A nanobody against NADH dehydrogenase from Oceanobacillus

The surface this nanobody covers on Oceanobacillus NADH dehydrogenase is formed by two stretches of chain, each joining helix and loop. One presents tyrosines and polar side chains, while the other mixes hydrophobic and charged residues. All structures and binding effects described here are model predictions, not experimental findings.

Target sequence: MDSEMILKWMQERKSVRSFTEQEVDTRLIFKIIDHVRLAPSGFNAQPWRFVIVKDKNMIQKLYQYSGYQKQLNTASCVIVLYSDLLDVHGKVEDVLHPEMSPDKKRSDKKALLETLEVAPDVLQSQGYIALGYLLLALTAYSISSVPMLGFDLEKVKAMLKIKGSILSVVAAGYGVDEGHAHHRLALDEIARLYEREERSLL

Starting nanobody: QVQLQESGGGLVQPGGSLRLSCAASGSLYSFSGFGWYRQAPGKQRELVAAINLDDDTNYADSVKGRFTISRDNAKNTVYLQMNSLKPEDTAVYYCTAVDLTRRKSYWGQGTQVTVSS

In silico complex, binder last:
């Protein structure tokens, strides 16, 4: 594995808001999602679900629900990522590794069900791991994108028959530009090495 | 609660002009997009003009060059200047807002525009 390649894609991924008329192949989108689904999640809950929207009339309604954000005028497709915890609940047996002992399966199932009840936001947030995978994978295939959440989300959910919580609406296509340069906090503002305080020995 | 109120509709001769206004009662955040829609009898509602949070505008082909959308954030108001009006522009015009902070949409009750000789 070439670590320089993944770091290059991290540098190249920028939000692009204008796309050419070239359509992204639907088979390529599903190939990408087939790998995105390998992302880790707490209890292997895999809460992420995807709706792929390519119909121009539906994208026009998404344009309306976004307050007319221009990236939706030229998007080849829109990928809607949501968490569906009701579906997670229905699939608790399906996510248990088949090589687990019966006692381990029972324990993990109980823990997942309890977490769904008392801390559902913890499981729901695991969907953002898949969002990170998706954005990088799109970049690796030279597909430009912009993740958004500024929508009338109840109307988006009703139109797409989504049960659960929308995490991101991703407009995608082949970009006409490279987007804006990154602006990020400096490394020393966001990361530190924990150094144990020296103790006097005597 | 945000409520939208349209005004400025009426009867006008072909070639004439009207300016529609849409005032928001209540607080809309500046992080909002606005649209004007119209619906003629027996037809589906269609987007006529839109302005987003970055002041990018979009127009239906049938009104491009004749209609101008604008907004005045200080007055919490959006406008539609309609010039060179045609009988085909006769419709009820609705304004809409999408508040991207609250993630909610709002619609006005509509104002009639009639273009007739």
């Amino acid at each position: 594995m070439d670590s320089e390649m993944i770091l290059k894609w991290m540098q190249e991924r920028k939000s692009v808001r204008s796309f050419t008329e070239q359509e992204v192949d639907t088979r390529l989108i599903f190939k990408i999602i087939d790998h995105v689904r390998l992302a880790p999640s707490g209890f292997n809950a895999q809460p992420w679900r995807f709706v792929i929207v390519k119909d121009k009339n539906m994208i026009q309604k998404l344009y309306q629900y976004s307050g007319y954000q221009k990236q939706l005028n030229t998007a080849s497709c829109v990928i809607v990522l949501y968490s569906d915890l009701l579906d997670v609940h229905g699939k608790v047996e399906d996510v248990l590794h088949p090589e687990m002992s019966p006692d381990k399966k029972r324990s993990d199932k109980k823990a997942l069900l309890e977490t769904l009840e008392v801390a559902p936001d913890v499981l729901q947030s695991q969907g953002y791991i898949a969002l990170g995978y998706l954005l990088l994978a799109l970049t690796a295939y030279s597909i430009s994108s912009v993740p958004m959440l500024g929508f009338d989300l109840e109307k988006v959910k009703a139109m797409l028959k989504i049960k659960g919580s929308i995490l991101s609406v991703v407009a995608a296509g082949y970009g006409v530009d490279e987007g804006h340069a990154h602006h990020r906090l400096a490394l020393d503002e966001i990361a530190r090495l924990y150094e144990r305080e020296e103790r006097s020995l005597l | 609660q945000v409520q939208l109120q349209e005004s400025g509709g009426g009867l006008v001769q072909p070639g004439g002009s009207l300016r529609l206004s849409c005032a928001a009662s209540g607080s809309l955040y500046s992080f909002s997009g606005f649209g004007w829609y119209r619906q003629a009898p027996g037809k589906q509602r269609e987007l006529v003009a839109a302005i987003n949070l970055d002041d990018d505008t979009n127009y239906a082909d049938s009104v491009k060059g004749r209609f101008t959308i604008s907004r005045d954030n200080a007055k919490n108001t959006v406008y539609l200047q309609m010039n060179s009006l045609k009988p085909e522009d006769t419709a009820v015009y609705y304004c809409t807002a999408v508040d991207l902070t609250r993630r909610k949409s709002y619609w006005g009750q509509g104002t009639q525009v009639t273009v007739s000789s």

Numbering runs sequentially along each chain, without an antibody scheme. Initially, the target's loop residue Y68 lies against binder L47, A50 and N52, with hydrogen bonds from its backbone to N52 and between it and framework Y37. Binder Y37 also contacts target Q64, and binder N58 hydrogen-bonds to target Y63. In CDR3, V98 covers target G67, L100 meets S66 and G150, R103 lies along L149, F151 and L153, and S105 hydrogen-bonds to D152. Each mutant is built on and compared with the baseline, the best design so far. Edited positions always belong to the binder.

1. Against the target, the mutant with G to N at position 33 is predicted to perform far worse than the baseline. This CDR1 glycine only grazes target G67 and Y68, and with asparagine the model finds no reliable binding arrangement. Glycine may be needed because it leaves room for the target loop or permits a particular backbone shape.

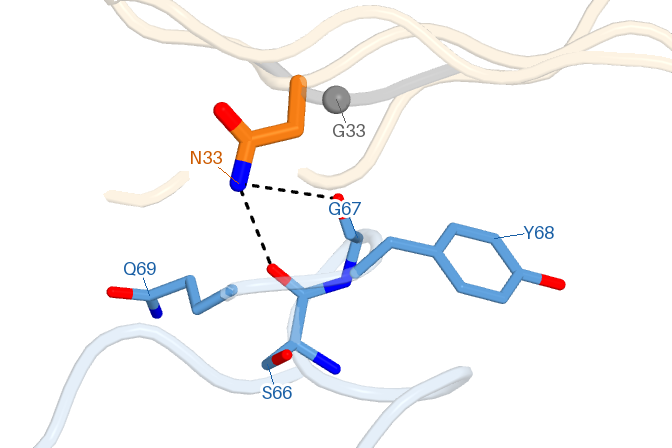
G to N at position 33 beside target S66, G67, Y68 and Q69, with the old side chain in gray, the new in orange and target residues in blue. The close-ups each come from a single predicted structure, whose polar contacts are dashed; the description keeps to bonds found in a majority of the models.

2. The model suggests that D to N at position 56, together with L to P at position 100, leaves affinity lower than before. CDR2 residue 56 brushes target K70 in either form. In CDR3, proline keeps leucine's contact with target G150 but loses S66. Binder R103 gains a main-chain hydrogen bond to target L153, and S105 settles against D152, evidently without compensating. Proline's shorter reach and rigid backbone are plausible causes, although this pair cannot separate the edits.

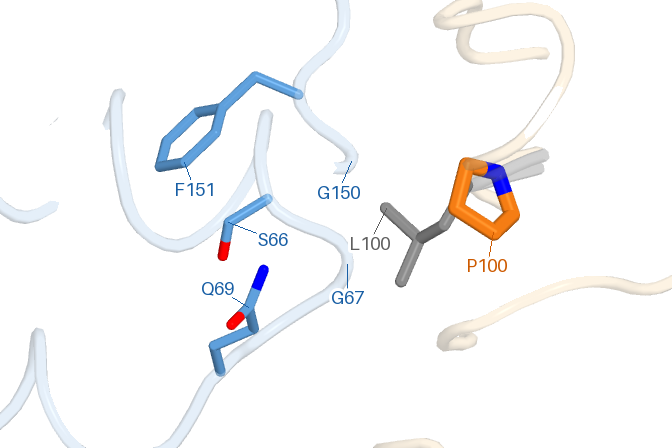
L to P at position 100, with target S66, G67, Q69, G150 and F151.

3. The modeled complex suggests that G to D at position 33 greatly loosens binding. Glycine's light contact with target G67 and Y68 gives way to a complex that cannot be placed with confidence. Aspartate is about the size of asparagine, so their shared outcome points toward the added side chain more than its charge.

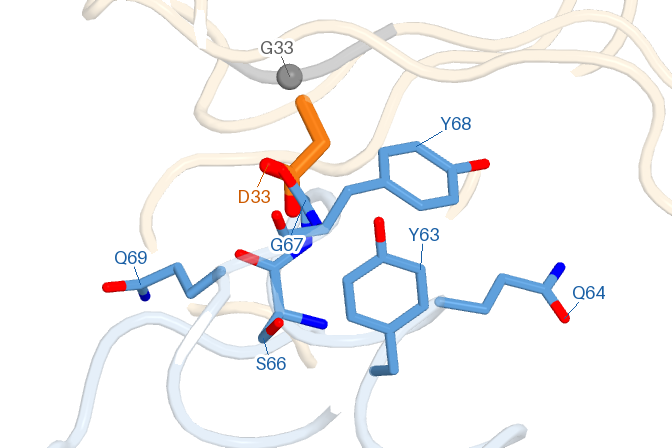
G to D at position 33, overlaid on the baseline pose, with target Y63, Q64 and S66 to Q69.

4. When N to T at position 52 and D to G at position 55 are introduced, predicted binding is weakened. Both sit in CDR2, where N52 touches target Y68 and hydrogen-bonds to its backbone, while D55 has no lasting target contact. The mutant's placement is uncertain. Shorter, branched threonine might miss the hydrogen bond, but glycine could also unsettle the loop.

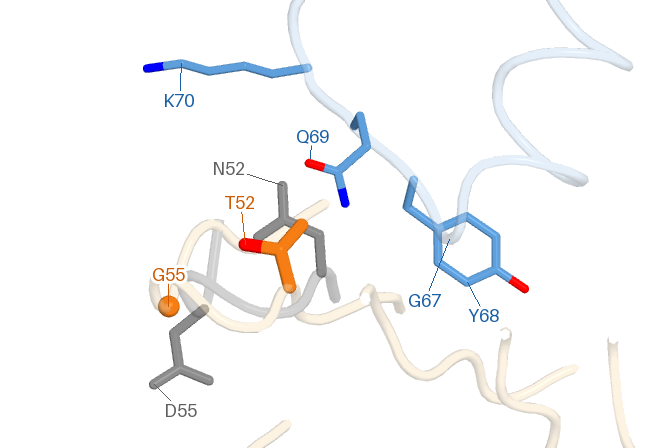
N to T at position 52 and D to G at position 55, with target G67, Y68, Q69 and K70.

5. The mutant with A to M at position 50 is predicted to perform worse than the baseline. Methionine at this CDR2 site rests against target Y68, as alanine does, but the hydrogen bond from binder N58 to target Y63 disappears. The longer side chain may shift a surface that alanine already fits.

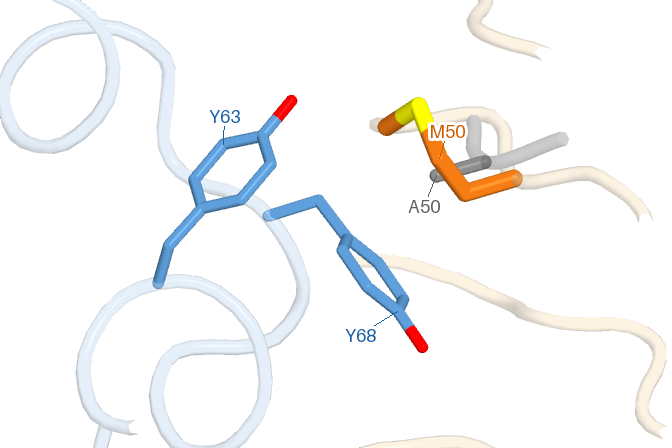
A to M at position 50, with target Y63 and Y68.

6. The model suggests that G to E at position 33, with S to N at position 105, leaves affinity much lower. No dependable complex emerges. CDR3 S105 normally makes backbone and side-chain hydrogen bonds to target D152, which asparagine could disturb. However, replacing G33 alone already gives losses this large, so the cost of editing 105 is unknown.

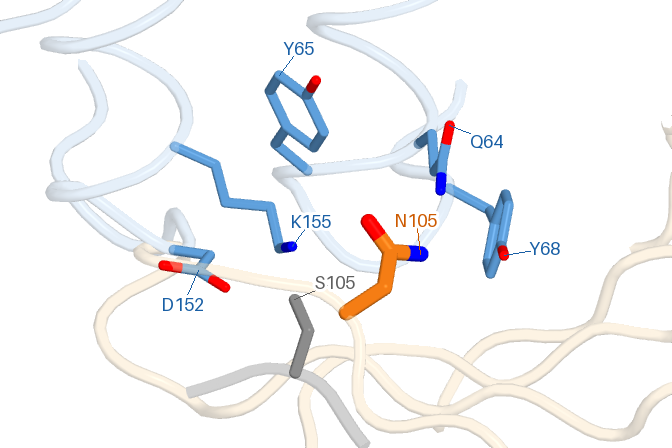
S to N at position 105, overlaid on the baseline pose, with target Q64, Y65, Y68, D152 and K155.

7. The modeled complex suggests that G to L at position 33 and G to S at position 35 together loosen binding sharply. Both CDR1 glycines lie at the edge of target Y68, and the mutant has no well-defined docking position. Added side chains may crowd the tyrosine, though neither edit is isolated here.

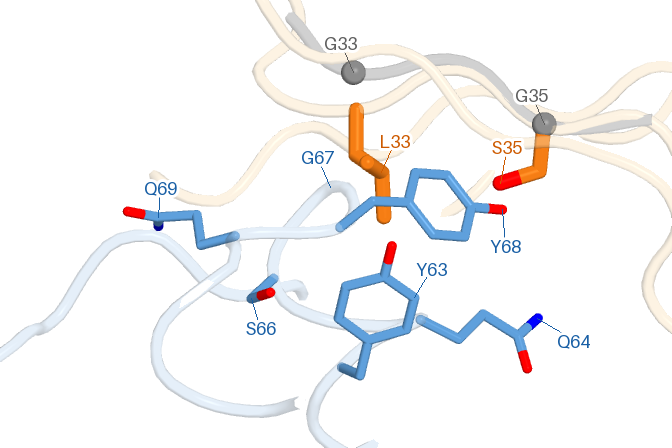
G to L at position 33 and G to S at position 35, overlaid on the baseline pose, with target Y63, Q64 and S66 to Q69.

8. When G to F at position 33 and T to W at position 96 are introduced, predicted binding is severely weakened. CDR3 T96, like G33, only skims target Y68. With both enlarged, the model cannot seat the nanobody reliably. The change at 33 could account for this, leaving the effect of tryptophan unresolved.

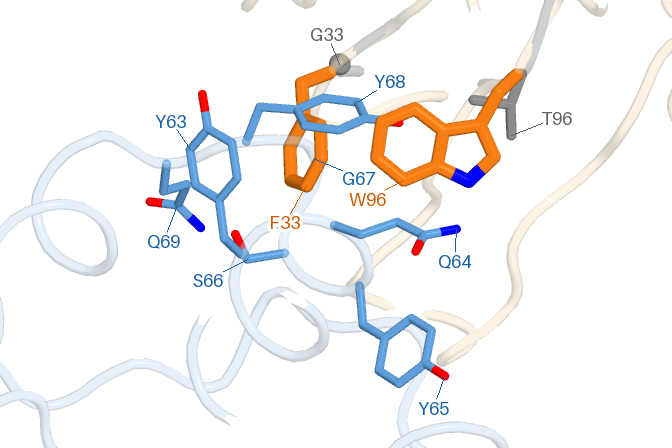
T to W at position 96 and G to F at position 33, overlaid on the baseline pose, with target Y63 to Q69.

9. The mutant with G to P at position 35 and R to E at position 103 is predicted to perform far worse, and its binding geometry is unresolved. Proline could distort the backbone beside target Y68. Glutamate would shorten the CDR3 side chain that lies along target L149, F151 and L153, and put negative charge near target D152. Either edit could be responsible.

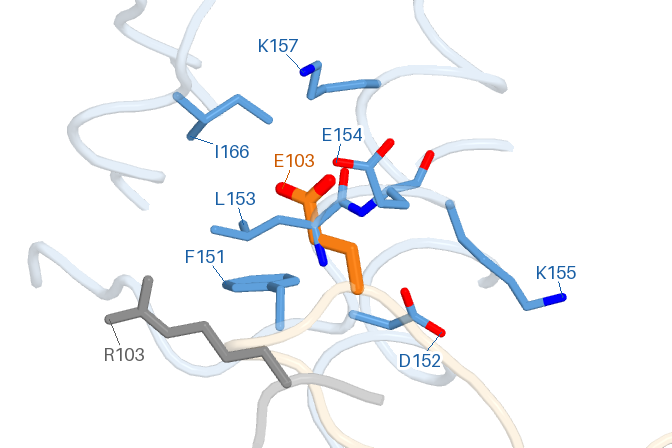
R to E at position 103, overlaid on the baseline pose, with target F151 to K155, K157 and I166.

10. The model suggests that L to K at position 28, with N to D at position 58, leaves affinity much higher, and this mutant becomes the baseline. CDR1 residue 28 makes no persistent target contact before or after. In CDR2, D58 exchanges asparagine's hydrogen bond to target Y63 for light contact with Y63 and N73. Binder L47 moves from target Y68 to Y63, L100 gains F151, and S105 rests against D152. The nanobody may be seated better, but these contacts do not clearly explain so large a gain or assign it to either edit.

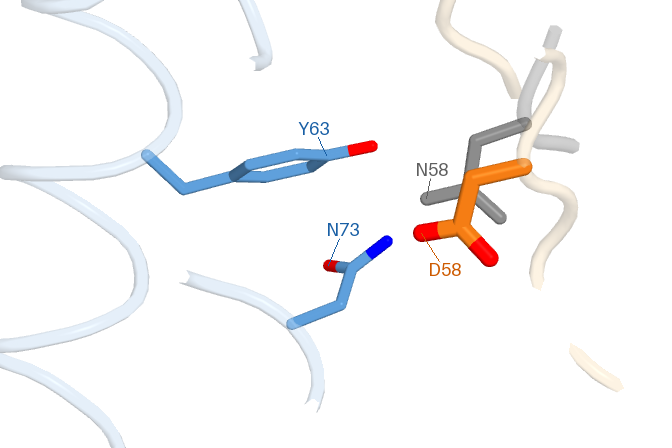
N to D at position 58, with target Y63 and N73.

11. The modeled complex suggests that T to F at position 96 tightens binding, and the edit is carried forward. Threonine, which hydrogen-bonds to target Y68 in the current baseline, gives way to a ring nestled against Q64, Y65 and Y68. Binder L47 returns from target Y63 to Y68, L100 loses S66, and S105 loses a backbone hydrogen bond to K155. Broad aromatic packing among the tyrosines appears to outweigh the lost contacts.

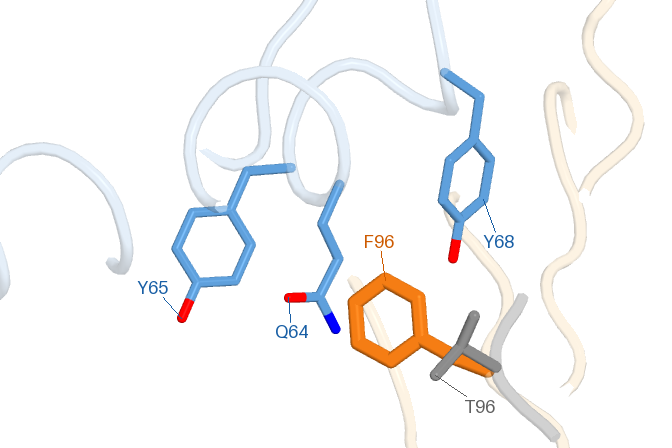
T to F at position 96, with target Q64, Y65 and Y68.

12. When G to L at position 33 is introduced alone, predicted binding is greatly weakened. Glycine still skirts target G67 and Y68, and leucine leaves no trustworthy complex. A hydrophobic side chain thus fares like the polar and acidic ones, supporting a need for glycine's small size or backbone freedom.

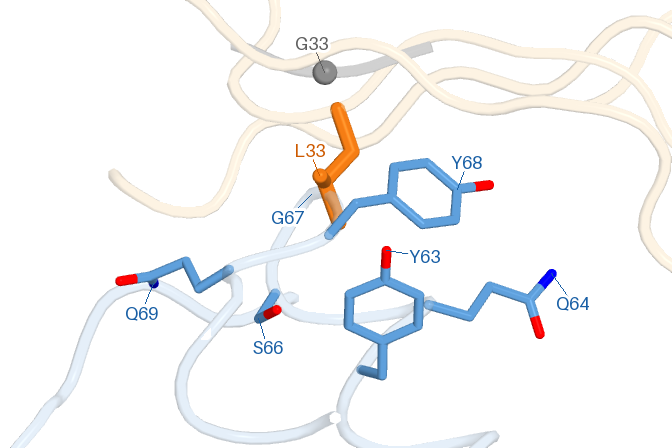
G to L at position 33, overlaid on the baseline pose, with target Y63, Q64 and S66 to Q69.

13. The mutant with G to S at position 35 and F to I at position 96 is predicted to perform far worse than the baseline. Serine presses more closely on target Y68, but isoleucine holds none of phenylalanine's contacts. Packing is also lost between binder Y37 and target Q64, N52 and Y68, and L100 and F151. New hydrogen bonds from binder S32 and R103 to the target backbone at S66 and L153 do not make up the difference. Losing the ring is a likely cause, though serine may contribute.

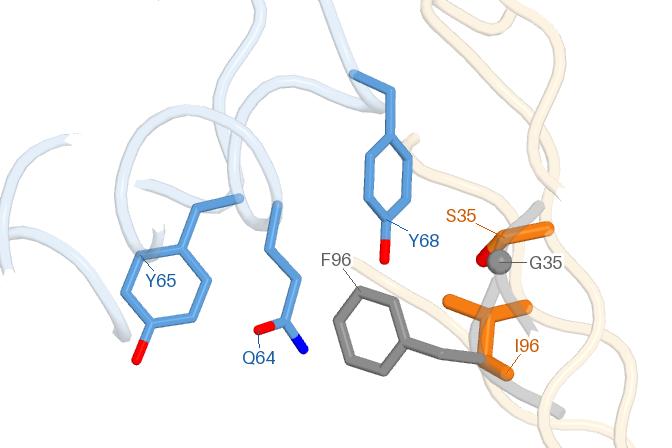
F to I at position 96 and G to S at position 35, with target Q64, Y65 and Y68.

14. The model suggests that D to N at position 56 leaves affinity about where it was, and the baseline stands. Aspartate now rests against target K70, whereas asparagine only brushes it, so a negative charge here seems dispensable. This points to proline as the liability in mutant 2, although the baseline has since changed.

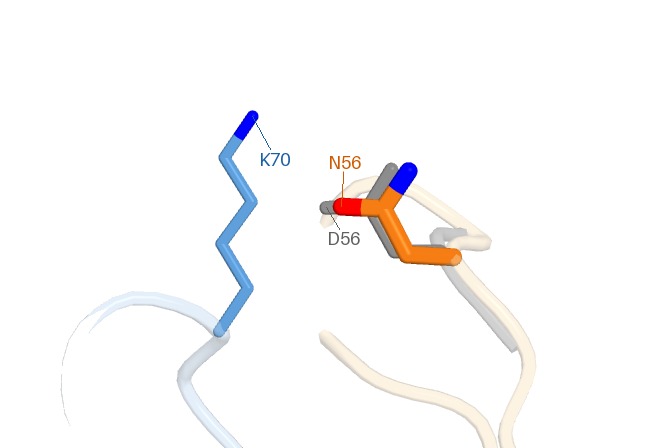
D to N at position 56, with target K70.

15. The modeled complex suggests that F to M at position 31, with R to E at position 102, tightens binding, and both edits are kept. Neither the CDR1 site nor the CDR3 site engages the target consistently, before or after, so contacts do not explain the gain. Loop shape or overall charge may be involved.

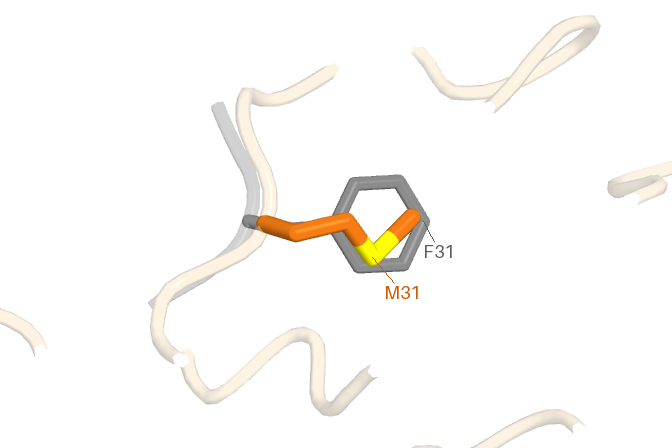
F to M at position 31, with no target residue close enough to be drawn.

Mutant 15 is the best design overall, with a confidently modeled interface and far better predicted binding than the start. It carries K28, M31, D58, F96 and E102.

Final nanobody: QVQLQESGGGLVQPGGSLRLSCAASGSKYSMSGFGWYRQAPGKQRELVAAINLDDDTDYADSVKGRFTISRDNAKNTVYLQMNSLKPEDTAVYYCFAVDLTERKSYWGQGTQVTVSS

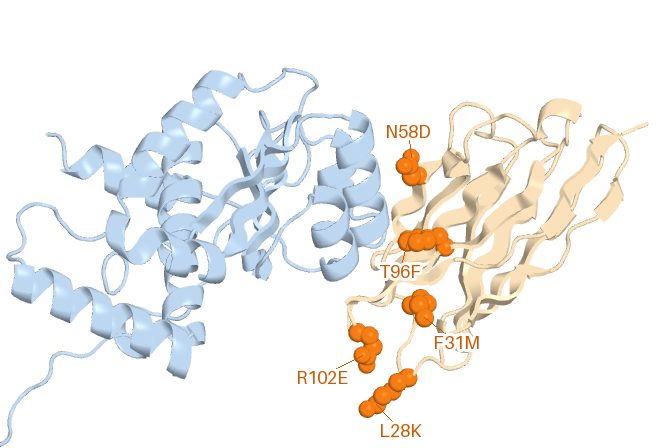
The final complex, with the target in pale blue, the binder in pale orange and side chains that differ from the start as orange spheres.

The predictions favor a binder that encloses target Y68. Phenylalanine at binder position 96 spans target Q64, Y65 and Y68, supported by a small A50 and by hydrogen bonds from Y37 and N52. Binder D58 hydrogen-bonds to target Y63 in the final model. CDR3 covers the rest of the site, with hydrophobic V98 on target G67, L100 on G150 and F151, the long R103 side chain along L149 and L153, and polar S105 bonding to D152 and K155. Of these residues, only F96 and A50 are supported by single-edit comparisons.

The predictions argue most strongly against replacing binder G33, and also against methionine at 50. With less certainty, because the edits come in pairs, they disfavor replacing G35, threonine at 52, isoleucine at 96, proline at 100 and glutamate at 103. Position 56 accepts either aspartate or asparagine.